Scientist: The starting design is a nanobody against a DUF5318 domain-containing protein from Corynebacterium.

Target: MAYKHVVSHAWERAQHLRQLRAGQLQREEVCDADFLLRAAAEHHGVAMQQDCPICGGPLTLTRWIYGDNLGRRSGSARSEQEIADLVAEGLEFTVHNVEVCRECRWNHLIRAATACAAC

Nanobody: QVQLQESGGGLVQAGGSLRLSCAASGRTYRIAYMGWFRQAPGKEREFVTAIVVYVSTRNYADSVKGRFTISRDNAKNTAYLQMNSLKPEDTAVYYCAGGSGPYLSDIESYSYWGQGTQVTVSS

Co-folded model of the target and the binder:
Amino acid sequence: MAYKHVVSHAWERAQHLRQLRAGQLQREEVCDADFLLRAAAEHHGVAMQQDCPICGGPLTLTRWIYGDNLGRRSGSARSEQEIADLVAEGLEFTVHNVEVCRECRWNHLIRAATACAAC
Amino acid sequence: QVQLQESGGGLVQAGGSLRLSCAASGRTYRIAYMGWFRQAPGKEREFVTAIVVYVSTRNYADSVKGRFTISRDNAKNTAYLQMNSLKPEDTAVYYCAGGSGPYLSDIESYSYWGQGTQVTVSS
């Protein structure tokens, strides 16, 4: 399994943090992880090395899949092994890496990529 | 199998405000992003803003930063675009878009499009 078209969202993350410091964004606008995202973090999440930029608490990585060829599996949280299994079925689809703070509900898309068979 | 319906366009004087809505229906689990593109007469359709579905991540074109705000009501599958401090250069047809491609500001990431709503800003 490989990832192609890898895109970092670090620029958007930094911009959100700059806007918070300048008072142009409120904490409630970015610390709004809803139930589905928090449940995914609890049940499918992997600990990150980085701490939450808002509260200093631990961050959890979640993985979300999207694609027209996924049917109702699209928009769901998956483990890396589940993603590998879907690629082994011949599927190609978008994977979102989303960081979540379970303490303050900060959340951000940190990377997007297309999961595919190794070239 | 995703339908997108825009509303809220109209005529406004420079410096004014408008709020656009985009309601998604059908197989909405297929979309990872909701956003707006706009097309002025004689120009290519251009990115305005987008939000990641269920995530706070947003992106804004440089020309609208600080004036436009995107938000989403997850329960209603509806995105909103608040447009403040409108300029005549903002005059365009605004298209709601939904998609799941690799990057939310790339037009190729969007597979579903609304019919468009006219926004006209008079000087």
């Amino acid at each position: 399994m490989a990832y192609k078209h890898v895109v970092s969202h670090a620029w958007e993350r930094a911009q959100h943090l700059r806007q918070l410091r300048a008072g142009q964004l409120q904490r409630e606008e970015v610390c709004d992880a809803d139930f589905l995202l928090r449940a995914a973090a609890e049940h499918h999440g992997v600990a990150m090395q980085q701490d939450c930029p808002i509260c200093g608490g631990p961050l959890t990585l979640t993985r979300w899949i999207y694609g027209d060829n996924l049917g109702r599996r699209s928009g769901s949280a998956r483990s890396e092994q589940e993603i590998a299994d879907l690629v082994a079925e011949g599927l190609e689809f978008t994977v979102h890496n989303v960081e979540v703070c379970r303490e303050c509900r900060w959340n951000h898309l940190i990377r997007a990529a297309t999961a595919c068979a190794a070239c | 199998q995703v339908q997108l319906q825009e509303s809220g366009g109209g005529l406004v004087q420079a410096g004014g405000s408008l709020r656009l809505s985009c309601a998604a229906s059908g197989r909405t689990y297929r979309i990872a992003y909701m956003g707006w593109f706009r097309q002025a007469p004689g120009k290519e359709r251009e990115f305005v803003t987008a939000i990641v579905v269920y995530v706070s991540t947003r992106n804004y074109a440089d020309s609208v930063k600080g004036r436009f705000t995107i938000s989403r009501d997850n329960a209603k599958n509806t995105a909103y675009l608040q447009m403040n401090s409108l300029k005549p250069e903002d005059t365009a047809v605004y298209y709601c878009a939904g998609g799941s491609g690799p990057y939310l500001s790339d037009i190729e990431s969007y597979s579903y499009w609304g019919q468009g709503t006219q926004v006209t800003v008079s000087s």

How does it sit?

Colleague: Structures and outcomes here all come from computer predictions, not measurements. Numbering runs sequentially along each chain, without an antibody scheme. In CDR1, Tyr29 lies against the target's Arg72 and Ser74, while Ala32 and Tyr33 meet its Tyr66 and His96. CDR2, including positions 52 to 59, grips the target strand from Asn107 to Leu109 and reaches its helical Glu12. CDR3, including positions 100 to 112, touches the target's His5, Val7, Tyr66, Asp68 and Thr94.

Scientist: What happens with serine in place of Ile31 and histidine in place of Arg58?

Colleague: Predicted affinity decreases sharply. Position 31 only grazes target Tyr66 either way. His58 hydrogen-bonds to target His16, but gives up arginine's long, positive reach toward the target's Glu12 and Glu29, which may matter more. Binder Val55 also loses target Leu109.

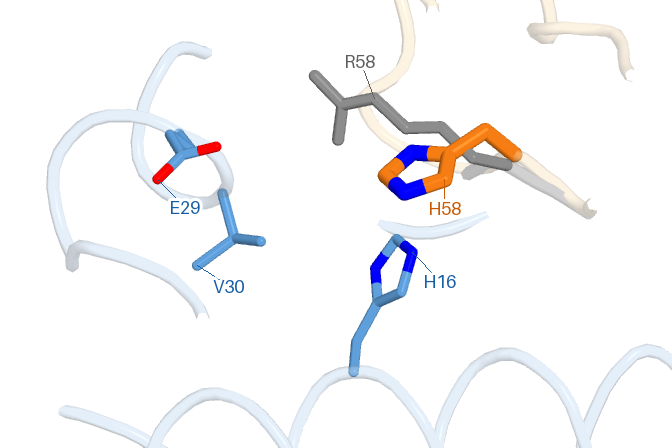
Histidine in place of Arg58 near target His16, Glu29 and Val30, with the old side chain gray, the new orange and target residues blue. Here and below, any dashes link polar atoms that lie close in one sampled model; the text goes by what most predictions agree on, which may be fewer bonds.

Scientist: And methionine in place of Tyr29, with leucine in place of Tyr112?

Colleague: Predicted affinity is essentially unchanged. Met29 loses the ring's contact with target Arg72 and Ser74, and Leu112 cannot hydrogen-bond to target Asp68. Binder Arg30 takes over the backbone bond to Ser74, perhaps compensating.

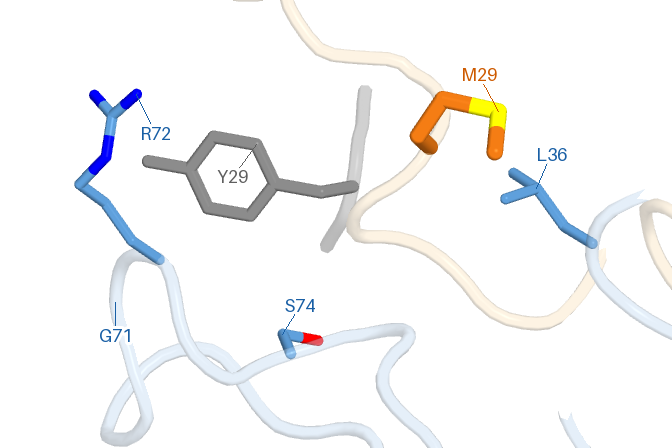
Methionine in place of Tyr29, with target Leu36, Gly71, Arg72 and Ser74.

Scientist: What about valine in place of Tyr29 and arginine in place of Tyr112?

Colleague: Again, predicted affinity holds level. The smaller Val29 only brushes the target, and binder Arg30 again bonds to target Ser74. Arg112 turns the hydrogen bond with target Asp68 into a salt bridge, without net benefit.

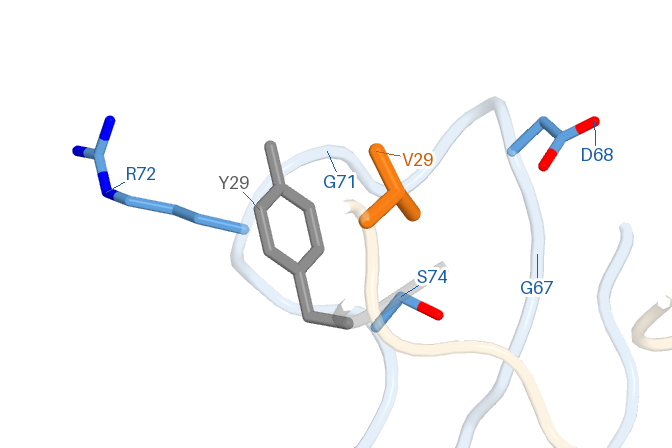
Valine in place of Tyr29, with target Asp68, Gly71, Arg72 and Ser74.

Scientist: Suppose the step is asparagine in place of Ala32 and leucine in place of Pro102.

Colleague: Predicted affinity decreases. Asn32 adds hydrogen bonds to target Tyr66 and His96, and Leu102 extends beyond target His5 to Ala112 and Ala113. However, binder Tyr33 and Ser100 lose their bonds to target His96 and Thr94, so the new contacts may displace useful ones.

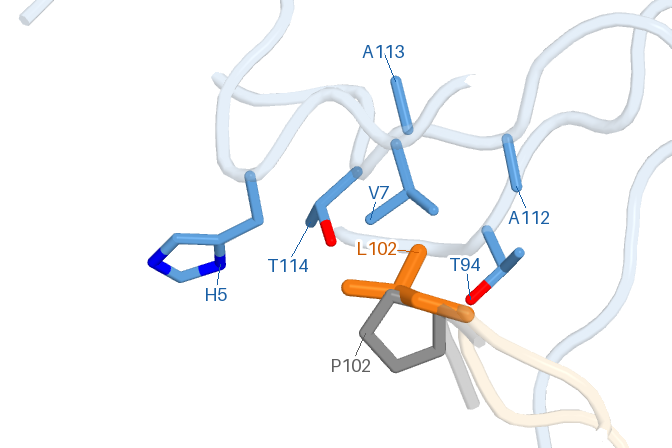
Leucine in place of Pro102, with target His5, Val7, Ala112 and Ala113.

Scientist: How about asparagine in place of Arg30 and leucine in place of Val55?

Colleague: That decreases predicted affinity. Position 30 stays peripheral. Leu55 gains target Leu37 but loses His108, so a longer side chain may fit that strand less well, though the pair cannot be separated.

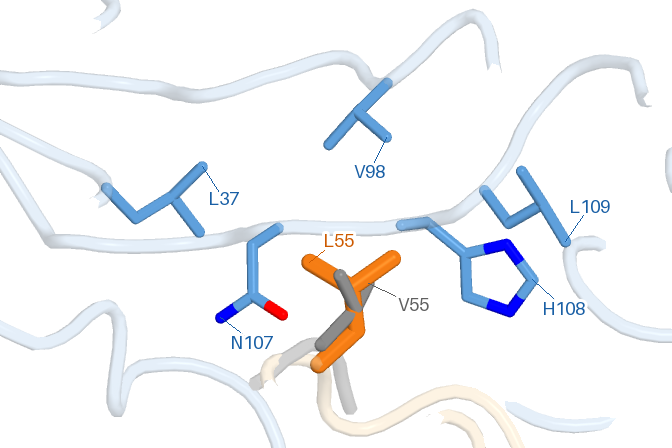
Leucine in place of Val55, with target Leu37, Val98 and Asn107 to Leu109.

Scientist: What does glycine in place of Arg30 do, with threonine in place of Pro102?

Colleague: Predicted affinity increases, making this the current lead. Gly30 removes a barely engaged side chain, while Thr102 trades proline's contact with target His5 for light touches spanning Val7, His9 and Ala112 to Thr114. Binder Thr57 gains target Glu12. Freer backbones might let both loops settle, but the contacts offer little explanation.

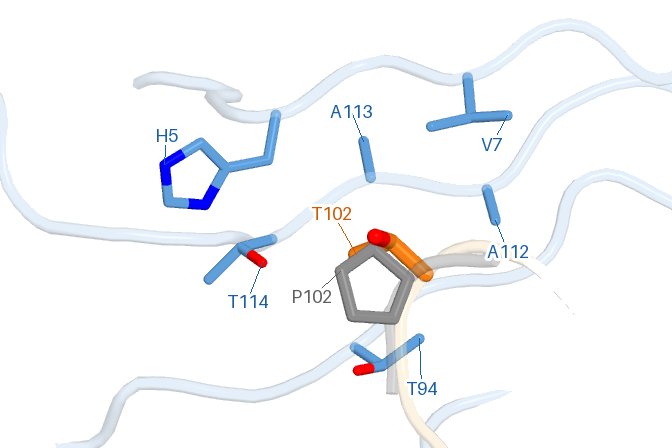
Threonine in place of Pro102, with target His5, Val7 and Ala112 to Thr114.

Scientist: From there, phenylalanine in place of Tyr29 and glutamate in place of Tyr103?

Colleague: There is no real change in predicted affinity. Phe29 covers target Gly71 and Arg72 as tyrosine does, so the hydroxyl seems dispensable. Glu103 keeps target Val7 but loses His9 and Glu12, while binder Thr102 gains a backbone bond to His9, possibly offsetting that.

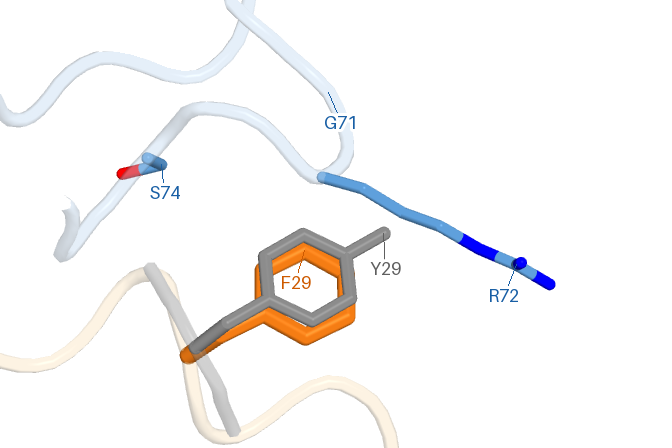
Phenylalanine in place of Tyr29, with target Gly71, Arg72 and Ser74.

Scientist: And lysine in place of Tyr29, with histidine in place of Thr57?

Colleague: Predicted affinity decreases. Lys29 leaves target Gly71 and the like-charged Arg72 for Gly75. His57 still contacts target His108 and Leu109 but loses threonine's hydrogen bonds to both, and binder Asn59 loses its bond to target Glu12. Since position 29 tolerates other substitutions, the disturbed CDR2 is the likelier cause.

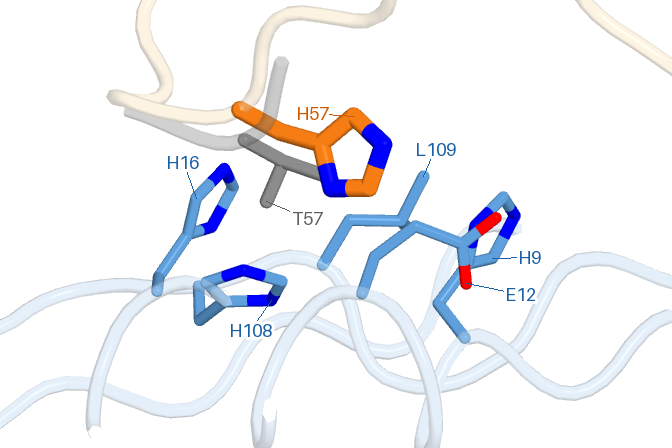
Histidine in place of Thr57, with target His9, Glu12, His108 and Leu109.

Scientist: What about tyrosine in place of Thr102 and lysine in place of Leu104?

Colleague: The decrease in predicted affinity is large. Tyr102 leans on target His5 and Val7, and Lys104 forms a salt bridge with target Glu12, which leucine only skims. Yet binder Tyr29, Tyr33 and Val55 all lose contacts, suggesting that added bulk or charge shifts the whole nanobody.

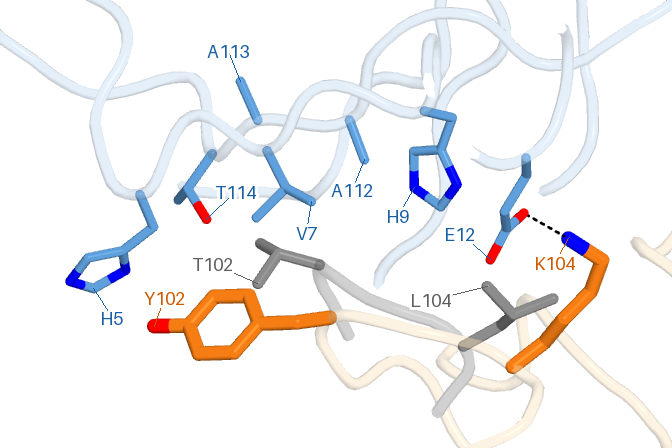
Tyrosine in place of Thr102 and lysine in place of Leu104, with target His5, Val7, His9 and Glu12.

Scientist: Take serine in place of Arg58 and aspartate in place of Thr102.

Colleague: Predicted affinity decreases steeply, and the nanobody has no reliable placement, so new contacts cannot be read. Serine may be too short to lie against target His16 as arginine does, and aspartate could suit the nonpolar patch around target Val7 poorly.

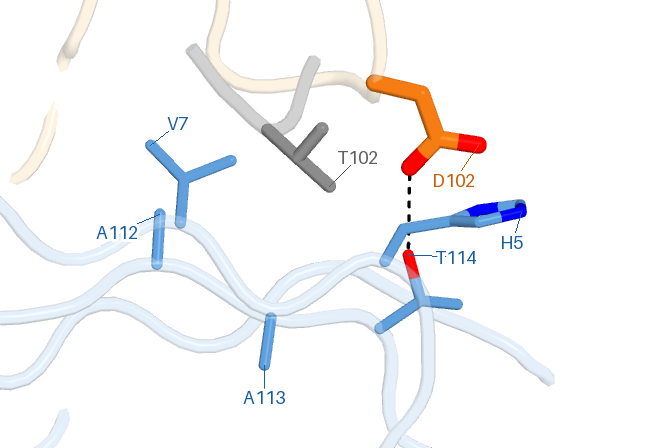
Aspartate in place of Thr102, with target His5, Val7 and Ala112 to Thr114.

Scientist: And phenylalanine in place of Tyr54, with glutamate in place of Tyr103?

Colleague: Predicted affinity increases, and both substitutions enter the current lead. Tyr54 only grazes the target, whereas the more hydrophobic Phe54 settles against its Leu36. Glu103 again keeps just target Val7, while binder Gly101 and Thr102 gain backbone bonds to target His96 and His9. Glu103 brings no gain alongside Phe29, which points toward Phe54 or the combination.

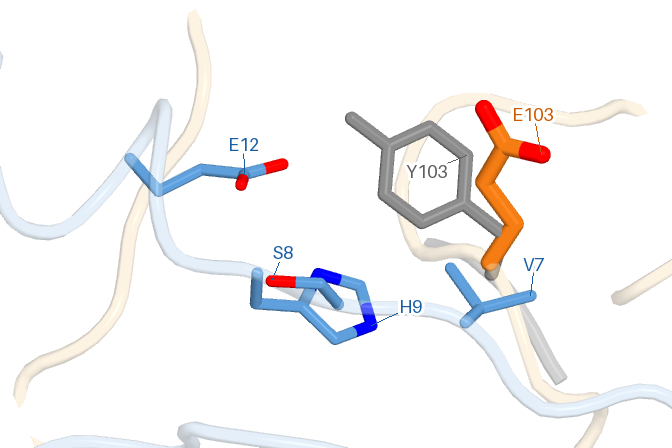
Glutamate in place of Tyr103, with target Val7, Ser8, His9 and Glu12.

Scientist: What comes of leucine in place of Val52 and threonine in place of Val53?

Colleague: An increase in predicted affinity, so this becomes the current lead. Leu52 keeps target Leu109, perhaps filling the space better, while position 53 makes no lasting contact either way. Binder Ser56 and Ser100 gain bonds to target Asn107 and His96, although those from Ser56 to target Asp32 and Tyr33 to His96 disappear.

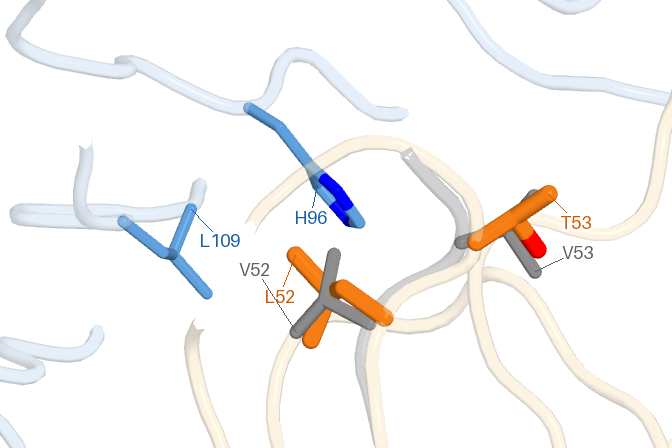
Leucine in place of Val52 and threonine in place of Val53, with target His96 and Leu109.

Scientist: How about leucine in place of Thr102 and isoleucine in place of Leu104?

Colleague: Predicted affinity stays about the same. Leu102 preserves threonine's contacts, including the backbone bond to target His9, and adds His5. Ile104 sits more firmly against target His9 and Glu12. Binder Tyr33 regains its bond to target His96 as Ser100 loses its own, apparently an even trade.

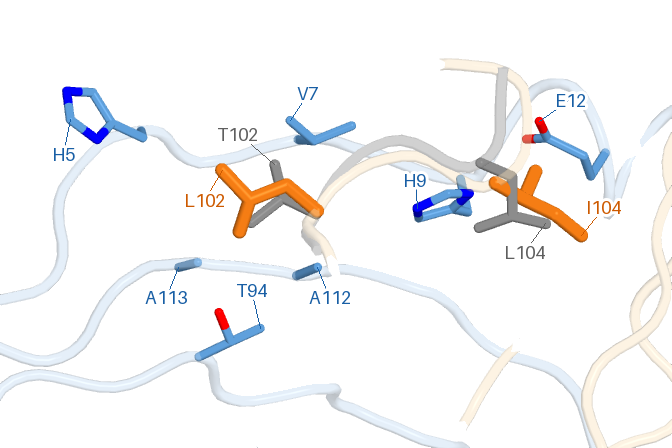
Leucine in place of Thr102 and isoleucine in place of Leu104, with target His5, Val7, His9 and Glu12.

Scientist: And tryptophan in place of Leu52, with serine in place of Leu104?

Colleague: That leaves predicted affinity much as it is. The large Trp52 ring reaches target His9 as well as Leu109, while Ser104 loses leucine's faint contacts. Binder Arg58 and Asn59 lose bonds to target His16 and Glu12, perhaps cancelling any gain.

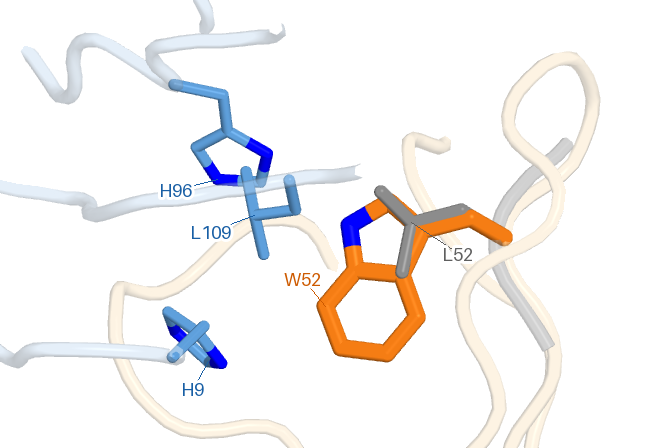
Tryptophan in place of Leu52, with target His9, His96 and Leu109.

Scientist: What about threonine in place of Ser56 and proline in place of Ser100?

Colleague: Predicted affinity decreases markedly. Thr56 stays on target Val30 and Asn107 and adds a bond to Asp32. Pro100 keeps target Tyr66, but its backbone bond moves from His96 to Thr94. Proline's rigidity and missing backbone NH could distort CDR3, though the contacts alone do not explain such a loss.

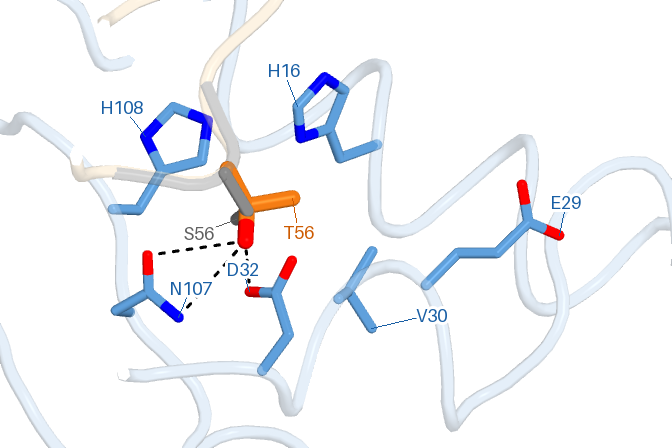
Threonine in place of Ser56, with target Val30, Asp32, Asn107 and His108.

Scientist: Which design is best overall?

Colleague: The current lead, carrying Gly30, Leu52, Thr53, Phe54, Thr102 and Glu103. Its predicted affinity is far above the start, with a confidently modelled interface.

Final nanobody: QVQLQESGGGLVQAGGSLRLSCAASGRTYGIAYMGWFRQAPGKEREFVTAILTFVSTRNYADSVKGRFTISRDNAKNTAYLQMNSLKPEDTAVYYCAGGSGTELSDIESYSYWGQGTQVTVSS

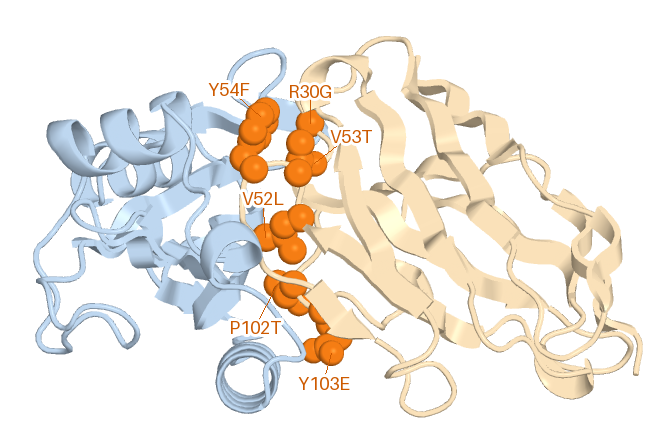
The final complex, with the target pale blue, the binder pale orange and side chains differing from the start as orange spheres.

Scientist: So what does this target want?

Colleague: The predictions favor a CDR2 fitted closely to the target's Asn107 to Leu109: hydrophobic side chains at binder positions 52 and 54, compact Val55, and small hydrogen-bonding Ser56 and Thr57. Arg58 and Asn59 engage target His16 and Glu12, while Ala32 and Tyr33 cover target Tyr66 and His96. In CDR3, they favor backbone bonds from Ser100 and Gly101 to target His96, and a moderate, uncharged residue at 102 beside target Val7 and His9. Binder positions 29 and 112 look tolerant.

Because substitutions come in pairs, the cautions are tentative: avoid replacing Arg58, enlarging positions 32 and 55 to 57, or using proline at 100, tyrosine or aspartate at 102, or lysine at 104. Added salt bridges bring no predicted gain here, and preserving the existing fit appears to matter more.